# Minibinder edits against a Paenibacillus acyl carrier protein

The target is an acyl carrier protein from Paenibacillus.

Target sequence: MDQTIYSKVKKLLQDVLDLPEAQIMPDTYLYRDLNLESAETLELTFMLEQEFGIKIDSQEFWNLPNVIANRGMFSDGRLSPDAVSSVRQYFTVSDEDLSALASPYDLFNYLTVENMVDFVSAKLEKSENRV

Starting binder sequence: SREEELKELLEQMKEVFRELDEAFKRFKKALDKGGTSKEVKIEFKKMYYNYINELFDEFKEERYEILRRQ

The predicted pose of the binder on its target:
Amino acid sequence: MDQTIYSKVKKLLQDVLDLPEAQIMPDTYLYRDLNLESAETLELTFMLEQEFGIKIDSQEFWNLPNVIANRGMFSDGRLSPDAVSSVRQYFTVSDEDLSALASPYDLFNYLTVENMVDFVSAKLEKSENRV
Amino acid sequence: SREEELKELLEQMKEVFRELDEAFKRFKKALDKGGTSKEVKIEFKKMYYNYINELFDEFKEERYEILRRQ
């Protein structure tokens, strides 16, 4: 995890949520622990784009559970193999977590601060590697 | 100013989404109380998040237009 990106992300989360610094750790869950809702998610998206000079598509990162649902990648209580690969790339999930899903939207509960930092880091690395 | 326009847009978006979040919670609670099937609950969330994403994209486009102005 990139510590400079983490420090900036932590500051942005504190600003959006009016939280003390001590409550945010790399393993803190964004929705389950910090109670993000759509308004905060939207504000945070714009702050990330502005802070890091990146663009975050509506189909990326935040919206993966809904993409899985719309593409029929969750059926009979199981994610398709392609969905599992995508989920492991972006979320903090165990095999037990994946087997216990009642809905693709349960995946929101497994998104951590570190996952967001890694997403931002990956977006920045792609910009650097295009030349 | 451009900065003031962006702030006003953000506050409008936040108000709209807070109202939608409240409506979503009310409908979700009603569906849970009624013993609604898991499949119907998933379809409800698909409709909701598809609508949220459409609004999100509209607000992103408005924000982008403001940023492009002189």

All structures and outcomes described here are computed predictions, and none has been tested experimentally.

## Round 1: F17K

F17K, in the binder's first helix, gives a large predicted loss against the starting design. Phe17 rests against the target's Ser38, Ala39 and Leu42, whereas the lysine variant cannot be placed reliably on the target. A likely reason is that this largely nonpolar patch offers a charged amine little in exchange for the water it must shed. The starting design remains the current lead.

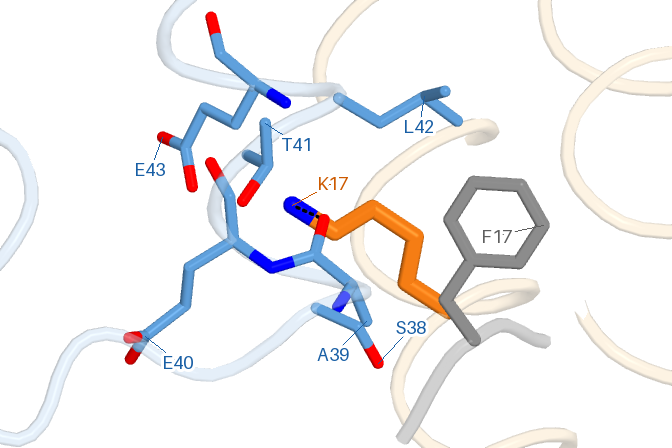
F17K beside target residues Ser38 to Glu43, with the old side chain in gray, the new one in orange and the target's residues in blue. Each close-up shows one of several predicted models, with close polar atoms joined by dashes; the description keeps to bonds found in a majority of the models.

## Round 2: D57I

D57I, in the second helix, scores about level with the current lead. Asp57 forms a hydrogen bond with the target's Ser58, and isoleucine simply leans against that serine. The salt bridge from binder Arg63 to target Glu49 also disappears. Neither polar contact appears essential, but the replacement offers no advantage and is not kept.

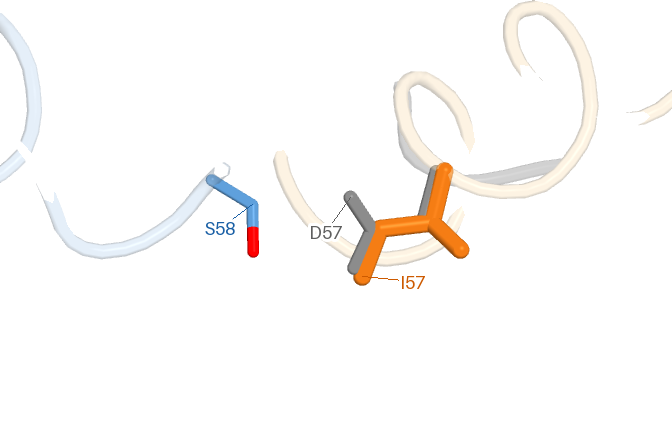
D57I beside the target's Ser58.

## Round 3: K46L

The calculation shows no real preference for or against K46L, also in the second helix. Lys46 touches the target's Ala69, Asn70 and Tyr105, and makes a backbone hydrogen bond to Tyr105. Leucine gives up the packing with the tyrosine but retains the rest. This suggests that the position works through its backbone and the hydrocarbon part of its side chain, with little need for charge. Lys46 stays.

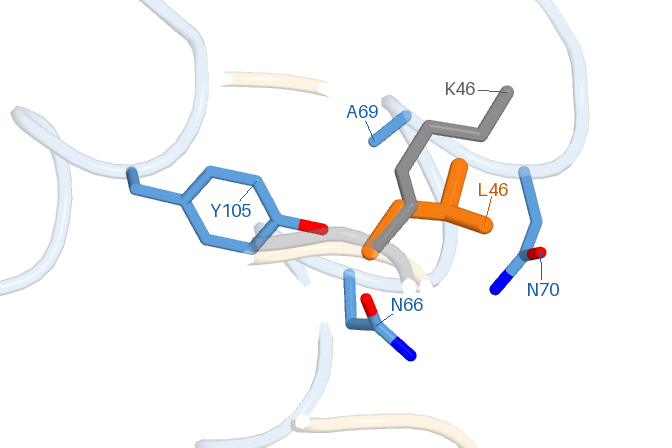
K46L with the target's Asn66, Ala69, Asn70 and Tyr105.

## Round 4: F17S

F17S comes out roughly even in the prediction. Of the target residues covered by the phenylalanine, the small serine reaches only Ala39, while binder Tyr48 gains a hydrogen bond to target Ser38 that may compensate. The aromatic ring is evidently dispensable in the model, so the loss with lysine more probably reflects its charge than the removal of the ring. The edit is not adopted.

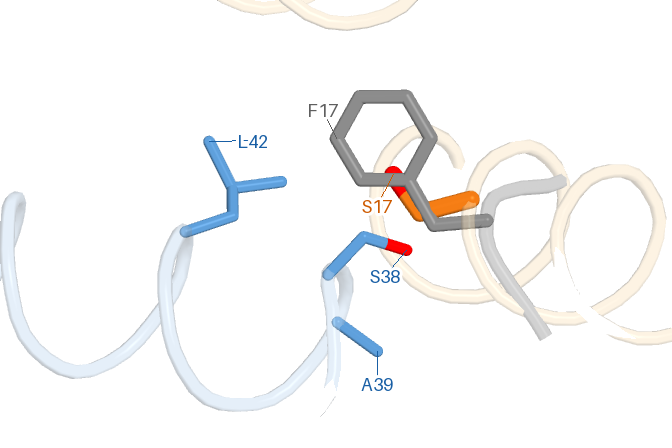
F17S with the target's Ser38, Ala39 and Leu42.

## Round 5: K45V

K45V, in the second helix, leaves predicted binding essentially unchanged. Lysine and valine both lie against the target's Tyr105. A short branched hydrocarbon seems to serve this ring as well as the long stem of lysine does, and the current lead is retained.

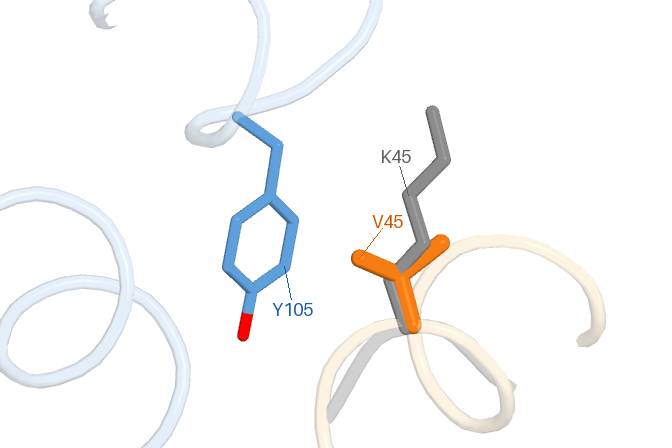
K45V next to the target's Tyr105.

## Round 6: K38G

With K38G, near the start of the second helix, the design scores much as before. Lys38 touches Ala102 in a target loop, and glycine, having no side chain, makes no lasting contact. This peripheral interaction appears to contribute little. The edit is set aside.

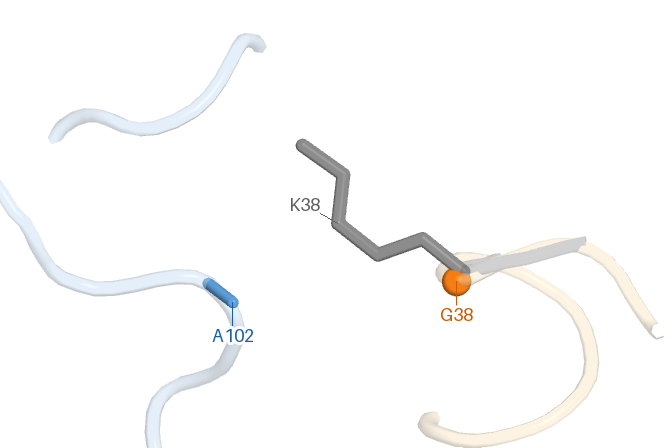
K38G near the target's Ala102.

## Round 7: F56K

F56K, in the second helix, is predicted to boost binding. Phe56 lies against the target's Leu42 and Thr45. Lysine keeps the Leu42 contact, gives up Thr45 and adds a hydrogen bond to target Thr41, although binder Arg63 loses its salt bridge to target Glu49. The site mixes nonpolar surface with hydroxyl groups, which plausibly suits a flexible hydrocarbon stem ending in a hydrogen bond donor. A positive charge may also be welcome on this acidic face. The F56K variant becomes the current lead.

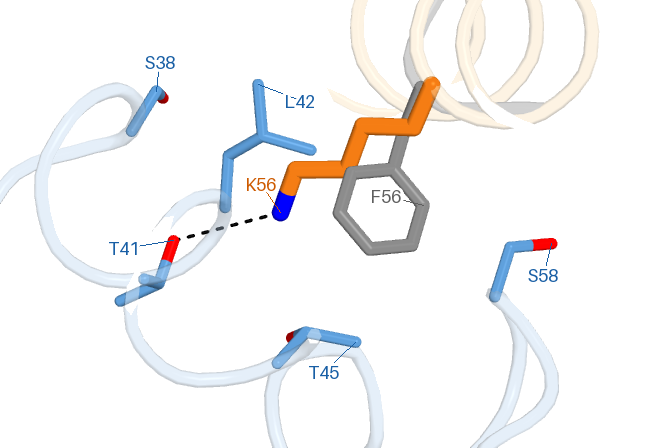
F56K among the target's Ser38, Thr41, Leu42, Thr45 and Ser58.

## Round 8: Y49E

Y49E, midway along the second helix, scores below the current lead. The binder's Tyr49 fits against the target's Asn66, Tyr105 and Phe108, but glutamate holds on to Tyr105 alone. Hydrogen bonds also vanish elsewhere: from the backbone of binder Lys46 to target Tyr105, from binder Asn53 to target Asn63, and from binder Lys56 to target Thr41. The broad ring probably helps seat the whole helix, a role that a smaller, charged side chain fills poorly among aromatic neighbors. Tyr49 is retained.

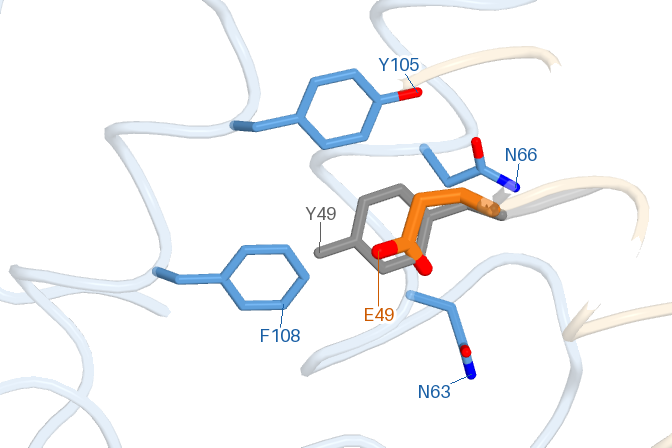
Y49E with the target's Asn63, Asn66, Tyr105 and Phe108.

## Round 9: F17L

F17L, in the first helix, yields a predicted gain. Leucine meets the same target residues as phenylalanine, namely Ser38, Ala39 and Leu42, and binder Asp21 no longer presses against target Glu37. Easing that approach between like charges could help, as could a more compact nonpolar side chain that still covers the patch, which serine did not. The contacts do not settle which matters more. F17L joins F56K in the current lead.

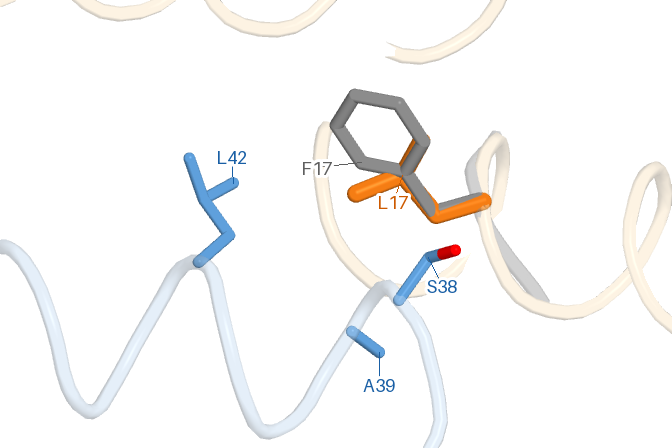
F17L against the target's Ser38, Ala39 and Leu42.

## Round 10: L17M and R18Y

Together, the first-helix edits L17M and R18Y fall far behind in the prediction. Methionine preserves leucine's contacts with the target's Ser38, Ala39 and Leu42. Arg18 only grazes target Ala39 and Glu40, while tyrosine settles against Ala39, and binder Ile52 gains a contact with target Ser38. These changes do not explain so large a loss. Removing a positive charge near Glu40 or introducing a more flexible residue at 17 might contribute, but neither edit is tested alone. Both are dropped.

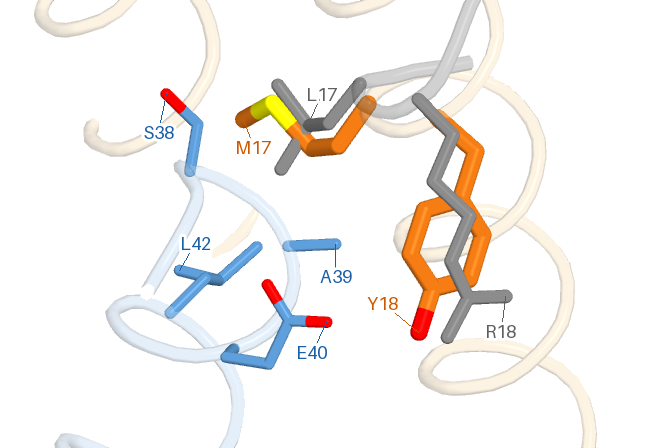
L17M and R18Y with the target's Ser38, Ala39, Glu40 and Leu42.

## Round 11: R63E

R63E, toward the end of the second helix, is strongly disfavored by the calculation. In the current lead, Arg63 lies against the target's Phe46, whereas the glutamate variant has no dependable binding mode. The charge reversal would put a carboxylate near target Glu49, making repulsion a reasonable explanation. Arg63 stays.

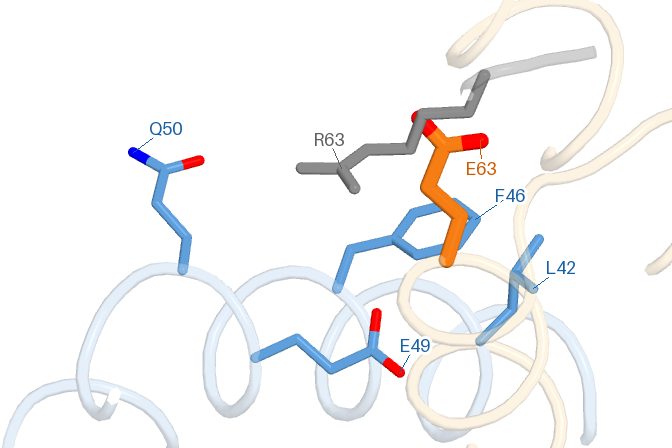
R63E, with the variant laid onto the earlier design's pose, near the target's Leu42, Phe46, Glu49 and Gln50.

## Round 12: G34A and K45E

The combination of G34A, at the end of the first helix, and K45E, in the second, comes out ahead in the prediction. Neither glycine nor alanine at 34 makes sustained contact with the target, and Glu45 lies against target Tyr105 just as lysine did. The contacts therefore leave the gain unexplained. Alanine generally stabilizes helices relative to glycine, and glutamate could pair with nearby binder lysines, but credit cannot be assigned to either edit. Both enter the current lead.

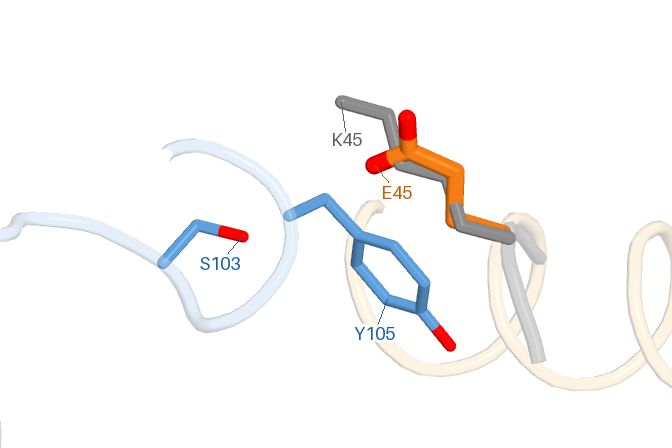
K45E with the target's Ser103 and Tyr105.

## Round 13: K56Y

K56Y, in the second helix, is predicted to diminish binding. Lys56 touches the target's Ser38 and Leu42 and donates a hydrogen bond to Thr41. Tyrosine keeps Leu42 but bonds to the backbone of Ser38 instead. Elsewhere, binder Ile42 reaches target Phe74 and binder Glu45 bonds to target Ser103, while binder Tyr49 loses contact with target Asn66. Since lysine has now outscored both phenylalanine and tyrosine, its flexibility, charge or reach to Thr41 seems more useful here than a ring. Lys56 is kept.

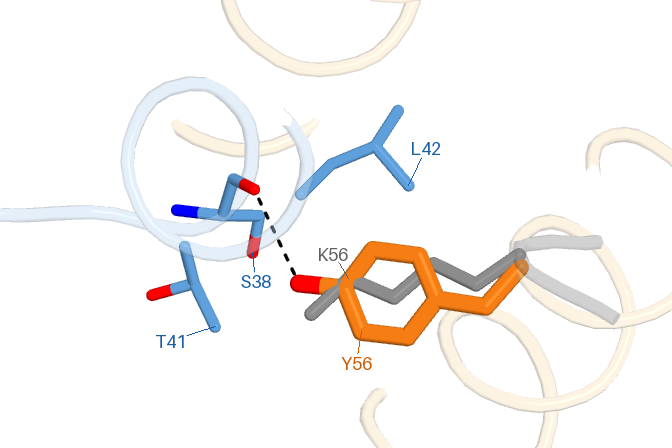
K56Y with the target's Ser38, Thr41 and Leu42.

## Round 14: K60Q

K60Q, in the second helix, brings neither a clear predicted gain nor a loss. Lys60 rests on the target's Phe46, forms a salt bridge with Glu49 and bonds to the backbone of Ile56. Glutamine retains Phe46 and makes a neutral hydrogen bond to Glu49, without the Ile56 link. Meanwhile, binder Arg63 bonds to the Phe46 backbone and regains its salt bridge with Glu49, to which binder Tyr64 also bonds. These neighbors may make up for the missing lysine. The current lead is unchanged.

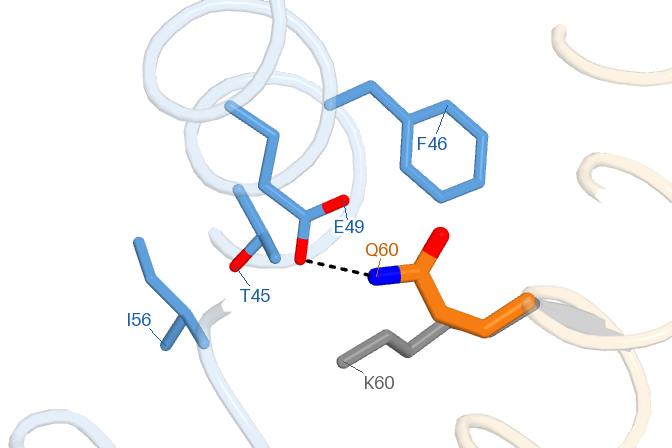
K60Q with the target's Thr45, Phe46, Glu49 and Ile56.

## Round 15: K14V and K38D

Pairing K14V in the first helix with K38D in the second produces a large predicted loss. Lys14 touches the target's Ala39 and forms a salt bridge with Glu43. In the variant the binder sits differently, with Val14 against target Glu43 and Phe46, and Asp38 lacks the contact that lysine made with target Ala102. The tolerance for glycine at 38 points toward the lost salt bridge as the cause, but aspartate adds a negative charge that glycine does not, so the effects cannot be separated. Neither edit is carried forward.

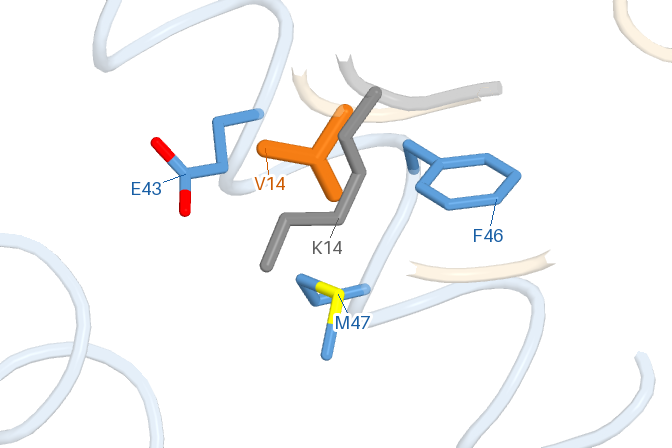
K14V, with the old binder laid onto the new pose, near the target's Glu43, Phe46 and Met47.

## Round 16: K38Q and R63Y

The second-helix pair K38Q and R63Y scores on a par with the current lead. Gln38 keeps the contact with target Ala102 and adds a hydrogen bond to its backbone. Tyr63 stays against target Phe46 but lacks the bond that arginine makes to Gln50 in the current lead, while binder Tyr64 now touches Phe46 and bonds to target Glu49. The edits could offset each other, yet the result suggests that position 63 can do without a positive charge, even though a negative one fares badly. The pair is not adopted.

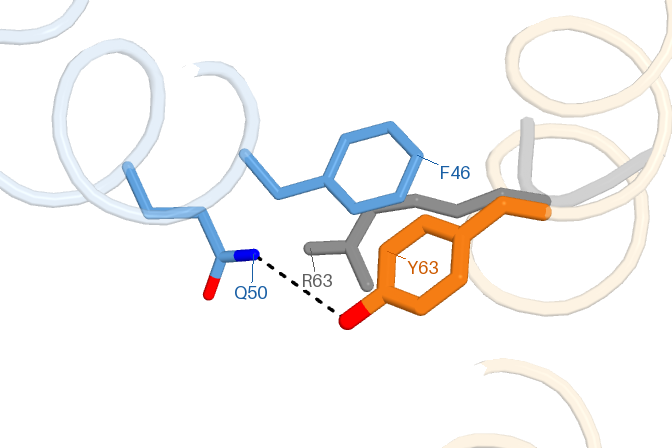
R63Y beside the target's Phe46 and Gln50.

## Round 17: K46R

K46R, in the second helix, makes little difference to predicted binding. Arginine preserves lysine's contacts with the target's Ala69 and Asn70 and the backbone hydrogen bond to Tyr105, and adds a hydrogen bond to Asn70. As with leucine, changing the tip of this side chain seems unimportant while the shared contacts persist. Lys46 remains.

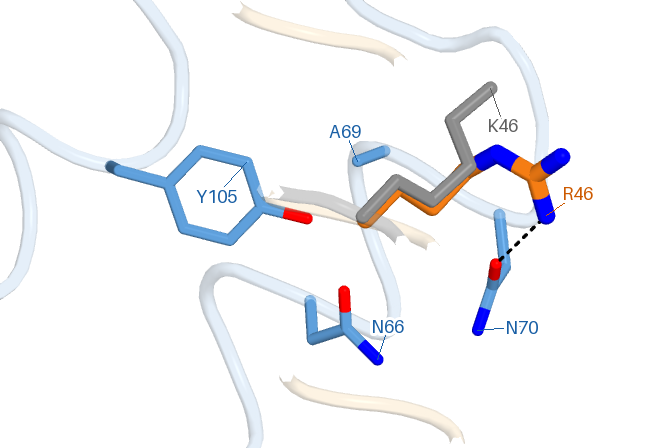
K46R with the target's Asn66, Ala69, Asn70 and Tyr105.

## The final design

The best design overall is the lead from round 12, carrying F17L, G34A, K45E and F56K. It scores far above the starting design, and its interface is predicted with confidence.

Final binder sequence: SREEELKELLEQMKEVLRELDEAFKRFKKALDKAGTSKEVKIEFEKMYYNYINELKDEFKEERYEILRRQ

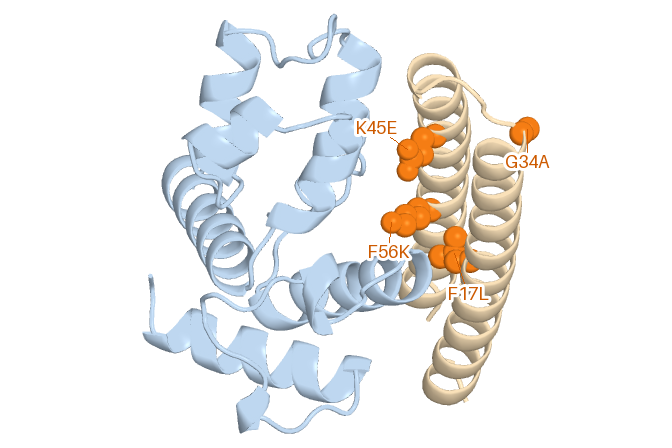
The final complex, with the target in pale blue, the binder in pale orange and the side chains that differ from the start as orange spheres.

## What the target wants from a binder

Along the target helix running from Ser38 to Gln50, the predictions favor nonpolar contact flanked by positive charges. Leucine is the preferred residue tried at binder position 17, covering target Ser38, Ala39 and Leu42. At binder position 56, lysine is favored over aromatic residues, reaching both Leu42 and the hydroxyl of Thr41. Binder Lys14 pairs with target Glu43 and seems worth preserving, although it is never edited alone. Binder positions 60 and 63 accommodate side chains long enough to rest on target Phe46, with a hydrogen bond donor available for Glu49.

At the target's aromatic patch of Tyr105 and Phe108, the predictions favor keeping the ring of binder Tyr49. Binder Asp21, Lys25 and Asn50 supply further modelled polar contacts, to target Ser38, Glu37, and Asn66 and Asn70 respectively, but their importance is untested. Binder positions 38, 45, 46 and 57 tolerate varied chemistry, and an added hydrogen bond does not by itself promise a gain. Ala34 and Glu45 are favored as a pair.

The calculation disfavors lysine at binder position 17, glutamate at 49 or 63, and a return to an aromatic residue at 56. It also strongly disfavors L17M with R18Y and K14V with K38D, pairs that each remove positive charge from a binder facing an acidic surface.